# Editing a nanobody against a Shewanella algae Arm DNA-binding domain-containing protein

The target was the Arm DNA-binding domain-containing protein from Shewanella algae, or possibly one domain of it: MGVTIIGSLTVKEIEAKLRQSAVGRHADGDGLYLVRPKSGEPYWMQRYTYAGKRKEMTFAKYGDLKLADARLQAAEQMKQVRLGCNPIQVRQQVARSTYPSRYRAEPV

The starting nanobody, numbered sequentially along its chain, was: DVQLQASGGGSVQAGGSLRLSCVASQNILAFNSMGWYRQVPGSQRERVALIFGETTSYAGSVEGRFTISRDNAKNSIYLQMNNLKPEDSAVYYCRAIDLNGYWGQGTQVTVSS

Predicted structure:
């Protein structure tokens, strides 16, 4: 691991907030939030600014990605933003541009 | 529908190596992250390795011995497992994560003393 990420939440605090059903957005720092909705599973959200506008991107459910990994993914997403990329648009564009047929060996 | 096909499991002696492969039916760059999990009977699946962008993350028990990698042209991720130990024996699962979590079929790894 080449990067150590520090944030304000702890695993114990998250477990307590989930037990208490503490609805809301719980910030970890650098735009990373654990969101506890009124209904449904808690999830990770990244708040960032791109081209002068505030953006919010939900990128994983809490059950799928624990705090340490959520921090690493958030840092990678913010690296993309600082390099001038919008991570949500990149993923949408890639999803539309599925493999070219020839790379999937479809023509024989 | 997302399909993940894992392969490369098998039996090896302790100290040996295996390389797991996982091929996805969709462009793997569309996922937020991908990785490998493992499960022994009676336990929950545990994270082994994740890859997101250029960043990788490992369980402490495998760090320094296992390496996750991605080949975008082959739409695949890999897990190179070196210096295998009997405690690494498990069913290994490929996973892809966006707002949904997708699992591949498991592949058995068995490490004998």
């Amino acid at each position: 691991m080449g990067v150590t990420i520090i944030g304000s939440l702890t695993v114990k605090e998250i477990e307590a907030k989930l037990r208490q059903s503490a609805v809301g957005r719980h910030a970890d720092g650098d735009g990373l939030y654990l969101v506890r909705p009124k209904s449904g599973e808690p999830y990770w959200m990244q708040r960032y600014t791109y081209a002068g506008k505030r953006k919010e991107m939900t990128f994983a459910k809490y059950g799928d990605l624990k705090l340490a990994d959520a921090r690493l993914q958030a840092a990678e997403q913010m690296k993309q933003v600082r390099l001038g990329c919008n991570p949500i648009q990149v993923r949408q564009q890639v999803a539309r541009s599925t493999y070219p047929s020839r790379y999937r060996a479809e023509p024989v | 529908d997302v399909q993940l096909q894992a392969s490369g499991g098998g039996s090896v002696q302790a100290g040996g190596s295996l390389r797991l492969s996982c091929v996805a039916s969709q462009n793997i760059l569309a996922f937020n992250s991908m990785g490998w999990y493992r499960q022994v009977p009676g336990s929950q699946r545990e994270r082994v390795a994740l890859i997101f962008g250029e960043t990788t993350s490992y369980a402490g028990s495998v760090e320094g011995r296992f390496t996750i990698s991605r080949d975008n042209a082959k739409n695949s991720i890999y897990l190179q497992m070196n210096n295998l130990k009997p405690e690494d024996s498990a069913v290994y699962y490929c996973r892809a994560i966006d707002l949904n979590g997708y699992w591949g079929q498991g592949t058995q790894v068995t490490v004998s003393s």

Every structure and effect described here was computed rather than measured.

Step 1. Following p.Leu50Asn and p.Arg95Thr, the complex showed severely impaired predicted binding against the starting design, which remained the reference. The binder's Leu50 (CDR2) had rested against target Asp69, and its Arg95 (CDR3) had formed a salt bridge with target Asp64. The variant could not be placed with confidence. Losing the charge pair was a plausible cause, although the two edits could not be separated.

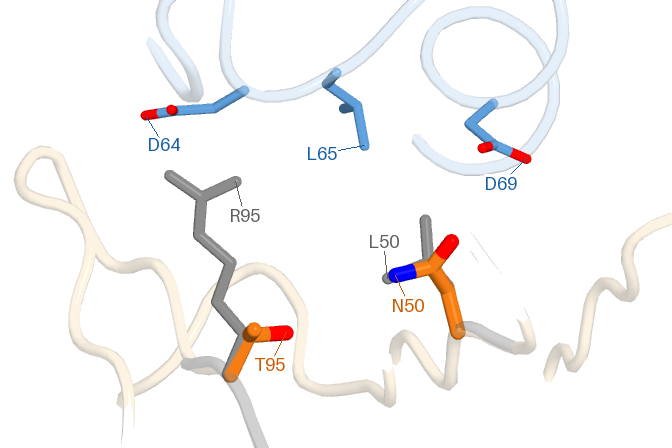
Edits p.Leu50Asn and p.Arg95Thr laid onto the earlier pose near target Asp64, Leu65 and Asp69, with old side chains gray, new ones orange and target residues blue. These views use one predicted model apiece and draw its polar contacts as dashes; some don't hold up in repeat predictions, and the text doesn't count them.

Step 2. In the p.Ala30Ser and p.Glu54Asp variant, the predicted interaction was preserved, and the reference stood. In CDR1, residue 30 shifted its contact from target Ala95 to Val94. In CDR2, the shorter Asp54 kept a backbone hydrogen bond to target Glu76, but lost the salt bridge to Lys79 and sat close to Glu76's like charge. That salt bridge therefore seemed dispensable.

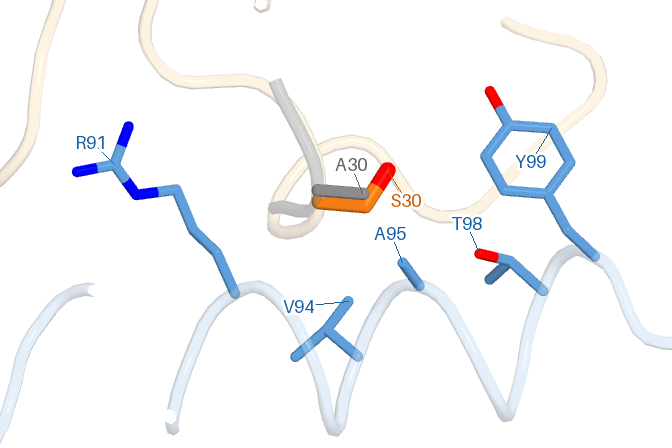
Edit p.Ala30Ser with target Arg91, Val94 and Ala95.

Step 3. The variant carrying p.Leu29Met and p.Ile97Phe was predicted to bind less tightly than the reference and was set aside. Leu29 in CDR1 had lain against target Val94, and Ile97 in CDR3 against target Asp64. An aromatic ring may have been too bulky beside Asp64, but no reliable pose emerged to show which edit mattered.

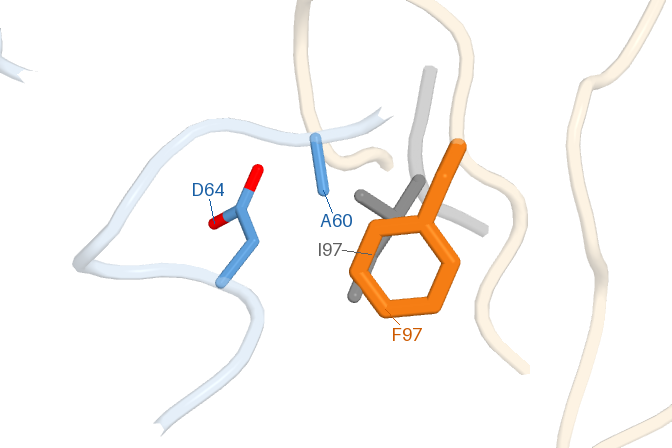
Edit p.Ile97Phe with target Ala60 and Asp64.

Step 4. Following p.Asn32Thr and p.Ile97Tyr, the complex showed impaired predicted binding, leaving the reference in place. Asn32 in CDR1 had been well connected, contacting target Phe59, Gln73 and Arg91, with hydrogen bonds to each. The shorter, branched threonine might not have reproduced that network, and position 97 had again received a ring. The pose was too uncertain to test either explanation.

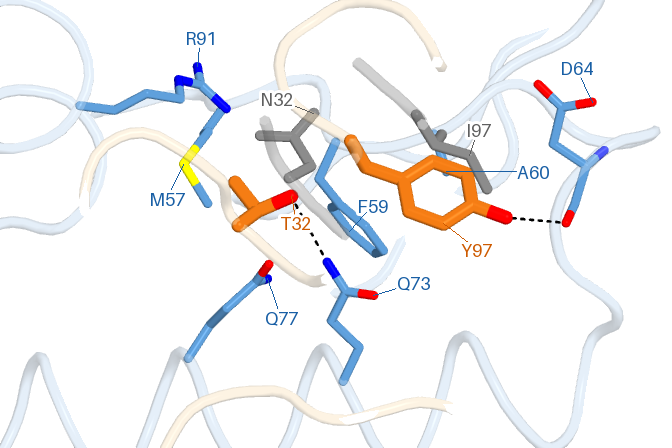
Edits p.Asn32Thr and p.Ile97Tyr with target Phe59, Asp64, Gln73 and Arg91.

Step 5. In the p.Leu29Met and p.Ser33Leu variant, the modelled interaction was weakened, and neither edit was kept. Met29 found no stable partner where leucine had touched target Val94. In CDR1, Ser33 had only grazed target Gln73, whereas Leu33 pressed against both Gln73 and Leu65. The pose shifted, and the binder's Asn32 lost its packing against target Phe59 while other contacts formed. The larger residue 33 may have nudged the binder out of its fit.

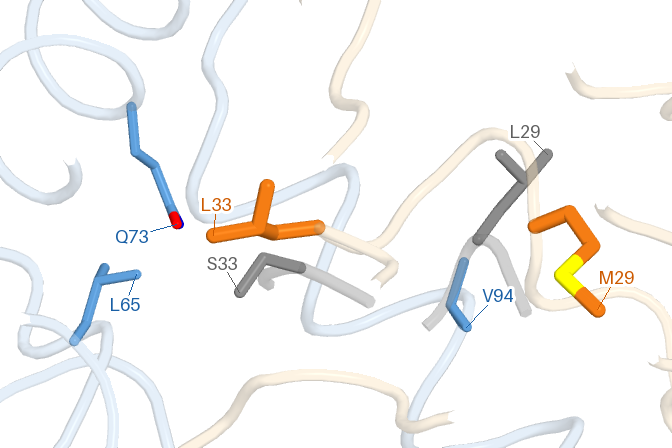
Edits p.Ser33Leu and p.Leu29Met with target Leu65, Gln73 and Val94.

Step 6. The variant combining p.Ser57Glu and p.Ile97Met was expected to bind far less tightly than the reference and was dropped. Ser57 in CDR2 had hydrogen-bonded to target Asp69, so a glutamate there would probably have set one carboxylate against another. Ile97, beside target Asp64, had also been replaced. With no dependable pose, repulsion remained an inference.

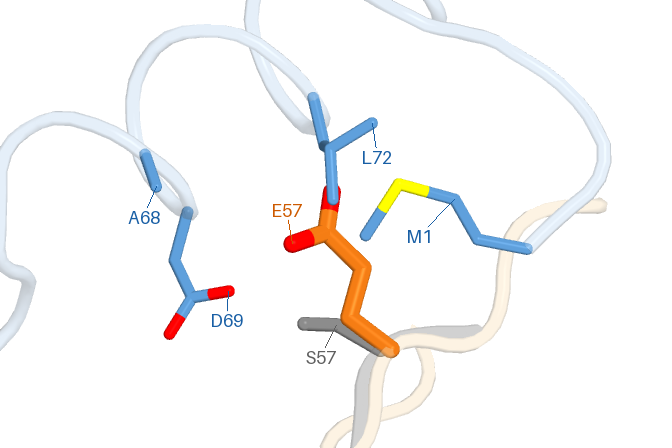
Edit p.Ser57Glu laid onto the earlier pose near target Ala68, Asp69 and Leu72.

Step 7. Following p.Ser33Asp and p.Glu54Asp, predicted binding was severely impaired, and the reference was unchanged. No convincing pose was found. Asp54, which gave up the salt bridge to target Lys79, had been tolerated in step 2, so suspicion fell on Asp33. It would have put a charge next to target Gln73, on a face that already carried the acidic Asp69 and Glu76.

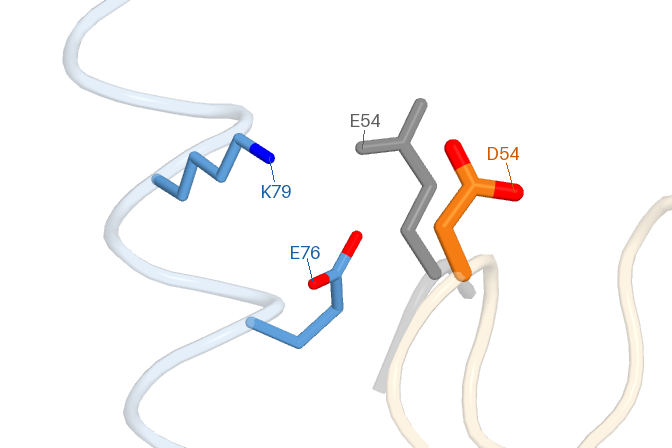
Edit p.Glu54Asp laid onto the earlier pose near target Glu76 and Lys79.

Step 8. In the p.Ser57Val and p.Asn100Asp variant, the computed interaction was preserved, and the edits were not carried forward. Val57 traded the hydrogen bond to target Asp69 for hydrophobic contact with Leu72. In CDR3, Asn100 had hardly touched target Asp64, whereas Asp100 formed salt bridges with target Lys61 and Arg102. Either a loss and a gain cancelled, or neither change mattered much.

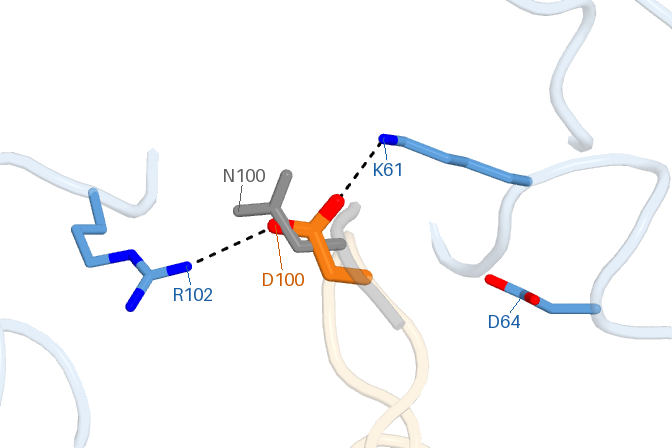
Edit p.Asn100Asp with target Lys61, Asp64 and Arg102.

Step 9. Taken alone, p.Leu99Met was predicted to bind more tightly than the reference, and it became the new reference. Leu99 in CDR3 had lain on target Thr58 and Phe59. Methionine kept both and extended to Tyr43 and Ala60, suggesting that a longer, flexible hydrophobic chain covered these strands better than a branched one. Elsewhere, the binder's Phe52 gained contact with target Asp69, and its Ile97 left Asp64.

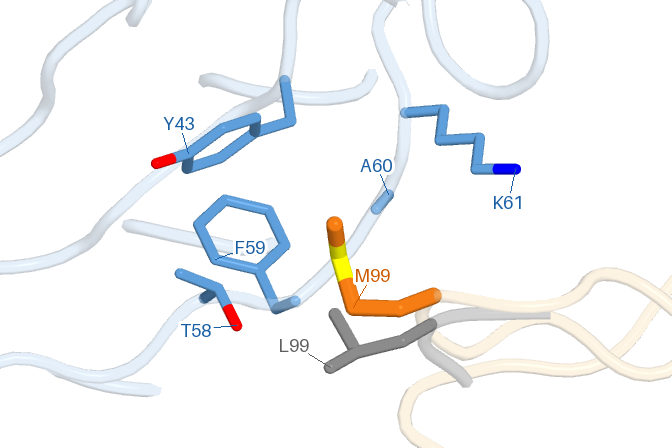
Edit p.Leu99Met with target Tyr43, Thr58, Phe59, Ala60 and Lys61.

Step 10. Following p.Gln26Val and p.Gly53Val, the complex showed essentially unchanged predicted binding, so the Met99 reference stayed. Gln26 had only brushed target Tyr99, and valine made no lasting contact there. In CDR2, Val53 settled against target Glu76, which glycine had scarcely reached, but the binder's neighbouring Glu54 lost its backbone hydrogen bond to that residue. One modest contact seemed to have replaced another.

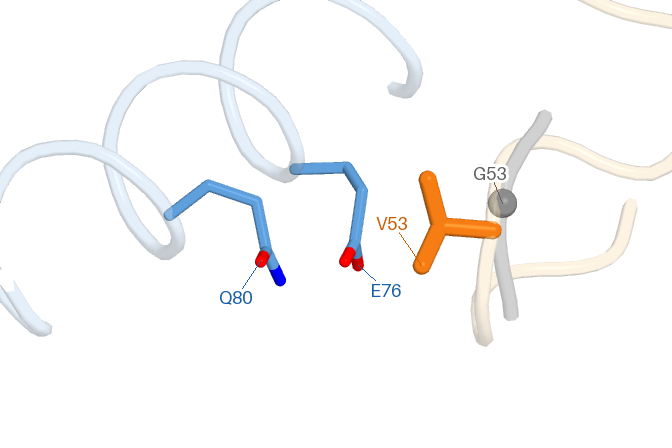
Edit p.Gly53Val with target Glu76 and Gln80.

Step 11. In the p.Ser33Lys and p.Arg95Leu variant, the predicted interaction was greatly weakened, and both edits were discarded. The binder had no well-defined pose. Leucine could not replace Arg95's salt bridge to target Asp64, and lysine put a long, charged chain where serine had sat near target Gln73. Both positions had figured in earlier losses, and either could have been responsible.

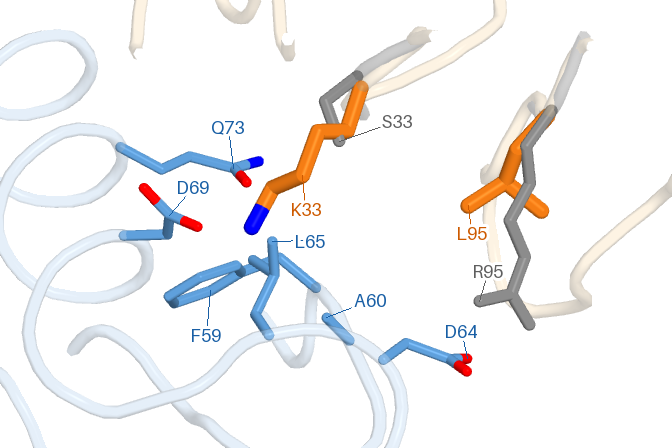
Edits p.Arg95Leu and p.Ser33Lys laid onto the earlier pose near target Asp64, Leu65, Asp69 and Gln73.

Step 12. The variant with p.Ser33Gly and p.Gly101Ser was expected to bind more tightly than the reference and replaced it. The edited residues' own contacts did not explain this: residue 33 still only skimmed target Gln73, and residue 101, in CDR3, target Asp64. The pose shifted, however. The binder's Asn32 left target Phe59 to lie against Gln73 and Gln77, Ile97 met target Leu65, and Asn27 left target Val94. Removing the side chain at 33 may have let CDR1 settle differently, though Ser101 could also have contributed.

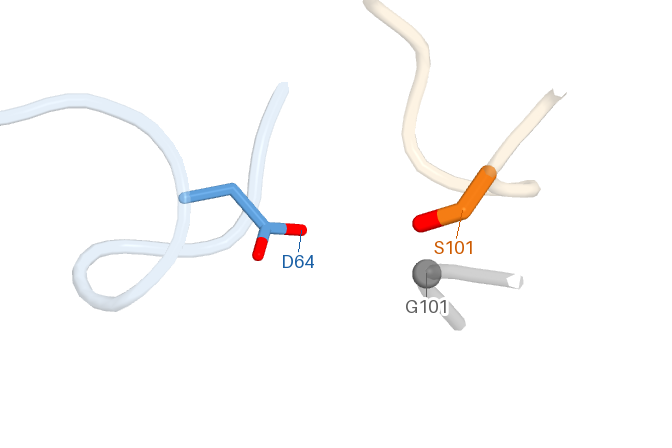
Edit p.Gly101Ser with target Asp64.

Step 13. Following p.Phe52Tyr, the complex showed severely impaired predicted binding, and Phe52 was retained. This CDR2 ring had nestled against target Leu65, Asp69, Leu72 and Gln73. Tyrosine kept the contacts with Leu72 and Gln73 and hydrogen-bonded to Asp69, but no longer packed against Leu65 or Asp69. A single hydroxyl was the only change, so the site probably favored a snug, nonpolar ring over an extra hydrogen bond.

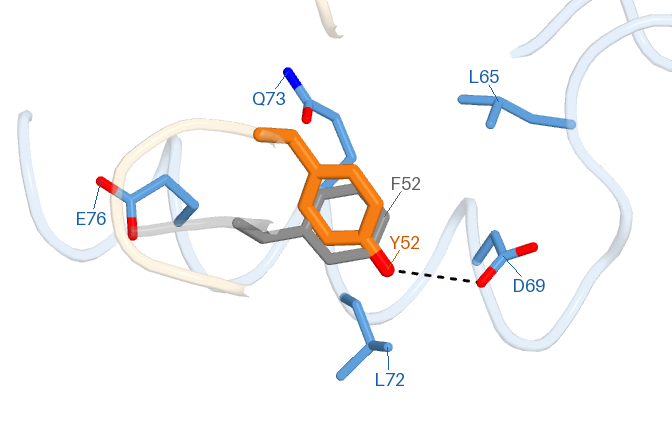
Edit p.Phe52Tyr with target Leu65, Asp69, Leu72 and Gln73.

Step 14. In the p.Asn32Met and p.Thr56Ala variant, the modelled interaction was strengthened, making it the reference. Residue 32 moved from target Gln73 and Gln77 to Arg91 and Val94, where methionine could lie along the aliphatic part of the arginine and against the valine. Thr56 in CDR2 had been peripheral, and alanine made no steady contact. As the pose shifted, the binder's Asp1 and Val2 engaged target Val94, and Gln26 hydrogen-bonded to target Ser97. Meanwhile its Tyr37 let go of target Asp64, and Arg47 and Leu50 of Asp69. Met32 looked the likelier driver but was not tested alone.

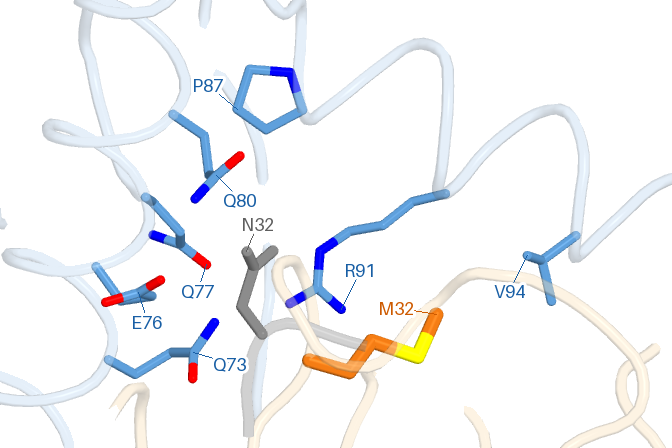
Edit p.Asn32Met with target Gln73, Gln77, Arg91 and Val94.

Step 15. The variant bearing p.Gly33Tyr and p.Tyr102Phe was predicted to bind far less tightly than the reference and was not kept. Residue 102, in CDR3, touched target Val94 with either ring. Gly33 had made a backbone hydrogen bond to target Gln73, whereas Tyr33 lay against Leu65, Asp69 and Gln73 and bonded to the Asp69 backbone. The binder's Phe52 lost those same Leu65 and Asp69 contacts, and Phe31 left target Cys85. The new tyrosine had probably intruded on Phe52's site.

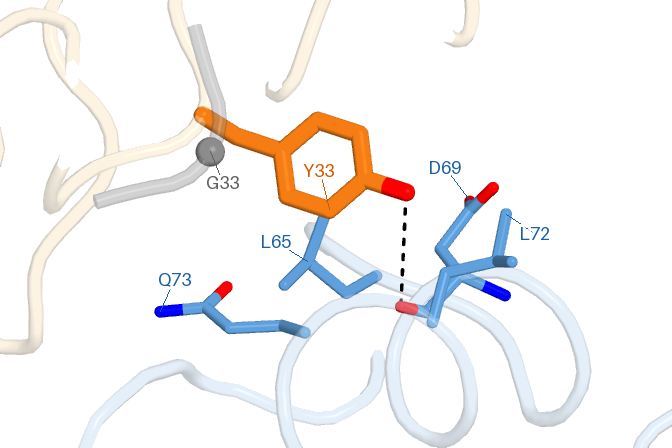
Edit p.Gly33Tyr with target Leu65, Asp69, Leu72 and Gln73.

Step 16. Following p.Met32Gly and p.Met99Leu, the complex showed impaired predicted binding, so both methionines stayed. Gly32 lost the packing against target Arg91 and Val94. Met99 had covered target Tyr43 and Thr58 through Lys61, whereas leucine managed only contact with Thr58 and a backbone hydrogen bond to Phe59. The binder's Arg47 and Leu50 returned to target Asp69, apparently without making up the deficit. The reversion at 99 agreed with step 9, leaving Gly32's share unknown.

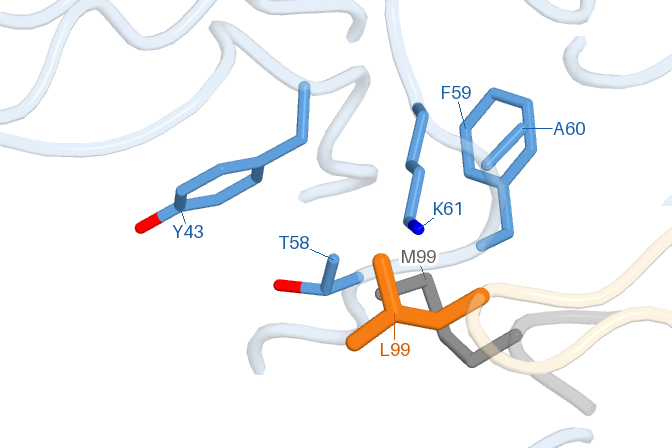
Edit p.Met99Leu with target Tyr43, Thr58, Phe59, Ala60 and Lys61.

Step 17. In the p.Leu50Tyr variant, the predicted interaction was preserved, and the reference held. Leu50 was by now barely in reach of target Leu65 and Asp69. Tyrosine contacted both and hydrogen-bonded to Gln73, but the pose shifted. The binder's Phe31 gained target Arg91 and Val94, while Asp1 and Val2 released Val94 and Gln26 lost its bond to Ser97. Gains and losses seemed to balance.

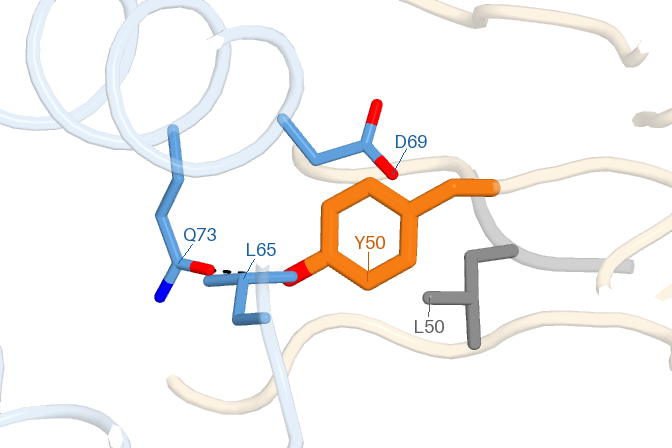
Edit p.Leu50Tyr with target Leu65, Asp69 and Gln73.

Step 18. On its own, p.Arg95Lys was expected to bind about as tightly as the reference, which kept its arginine. Lysine maintained the salt bridge to target Asp64, though without arginine's additional packing. Set beside the neutral replacements in steps 1 and 11, this suggested that positive charge was what counted at this position.

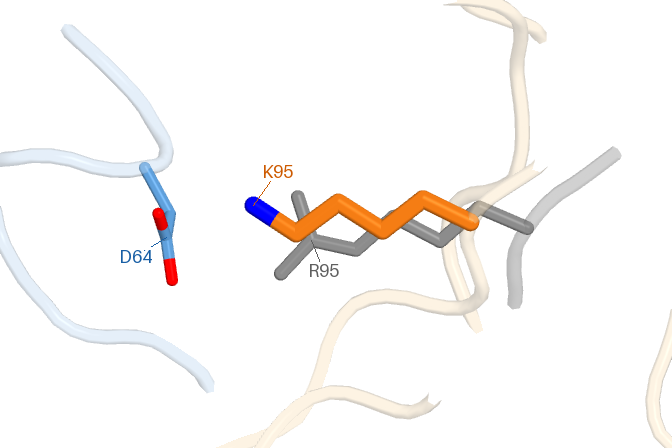
Edit p.Arg95Lys with target Asp64.

The best design overall was that of step 14, which carried p.Asn32Met, p.Ser33Gly, p.Thr56Ala, p.Leu99Met and p.Gly101Ser. It had a confidently modelled interface and was predicted to bind far better than the start.

Its sequence was: DVQLQASGGGSVQAGGSLRLSCVASQNILAFMGMGWYRQVPGSQRERVALIFGETASYAGSVEGRFTISRDNAKNSIYLQMNNLKPEDSAVYYCRAIDMNSYWGQGTQVTVSS

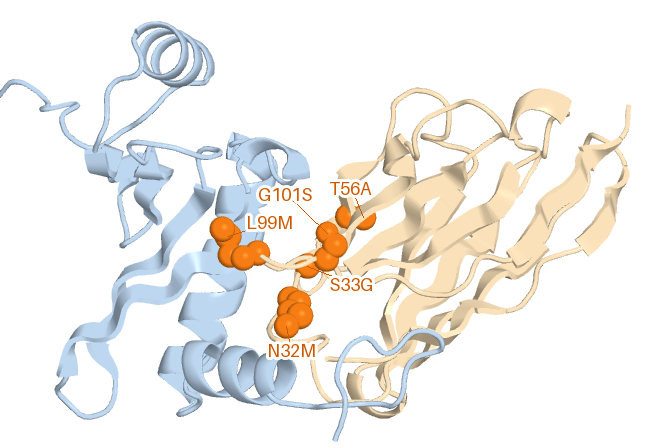
The whole final complex, with the target pale blue, the binder pale orange and the side chains that differ from the start as orange spheres.

The predictions favored hydrophobic side chains fitted to distinct patches of the target. Single edits gave the clearest evidence: methionine rather than leucine at binder position 99, across the target strands at Tyr43 and Thr58 to Lys61, and phenylalanine rather than tyrosine at 52, against target Leu65, Asp69, Leu72 and Gln73. Paired edits pointed to methionine at 32, against target Arg91 and Val94, and glycine at 33, whose backbone bonded to target Gln73. The binder's Phe31 also carried the final interface, against target Gln80, Cys85 and Val90, but was never varied.

Among charges, the predictions favored arginine or lysine at binder position 95, facing target Asp64. From paired edits only, they argued against a neutral residue there, an acid at 57 beside target Asp69, anything larger than serine at 33, and aromatic rings or methionine in place of Ile97. Extra contacts at binder positions 50, 53 and 100 brought no clear predicted gain, and those that displaced Phe52's packing were best avoided.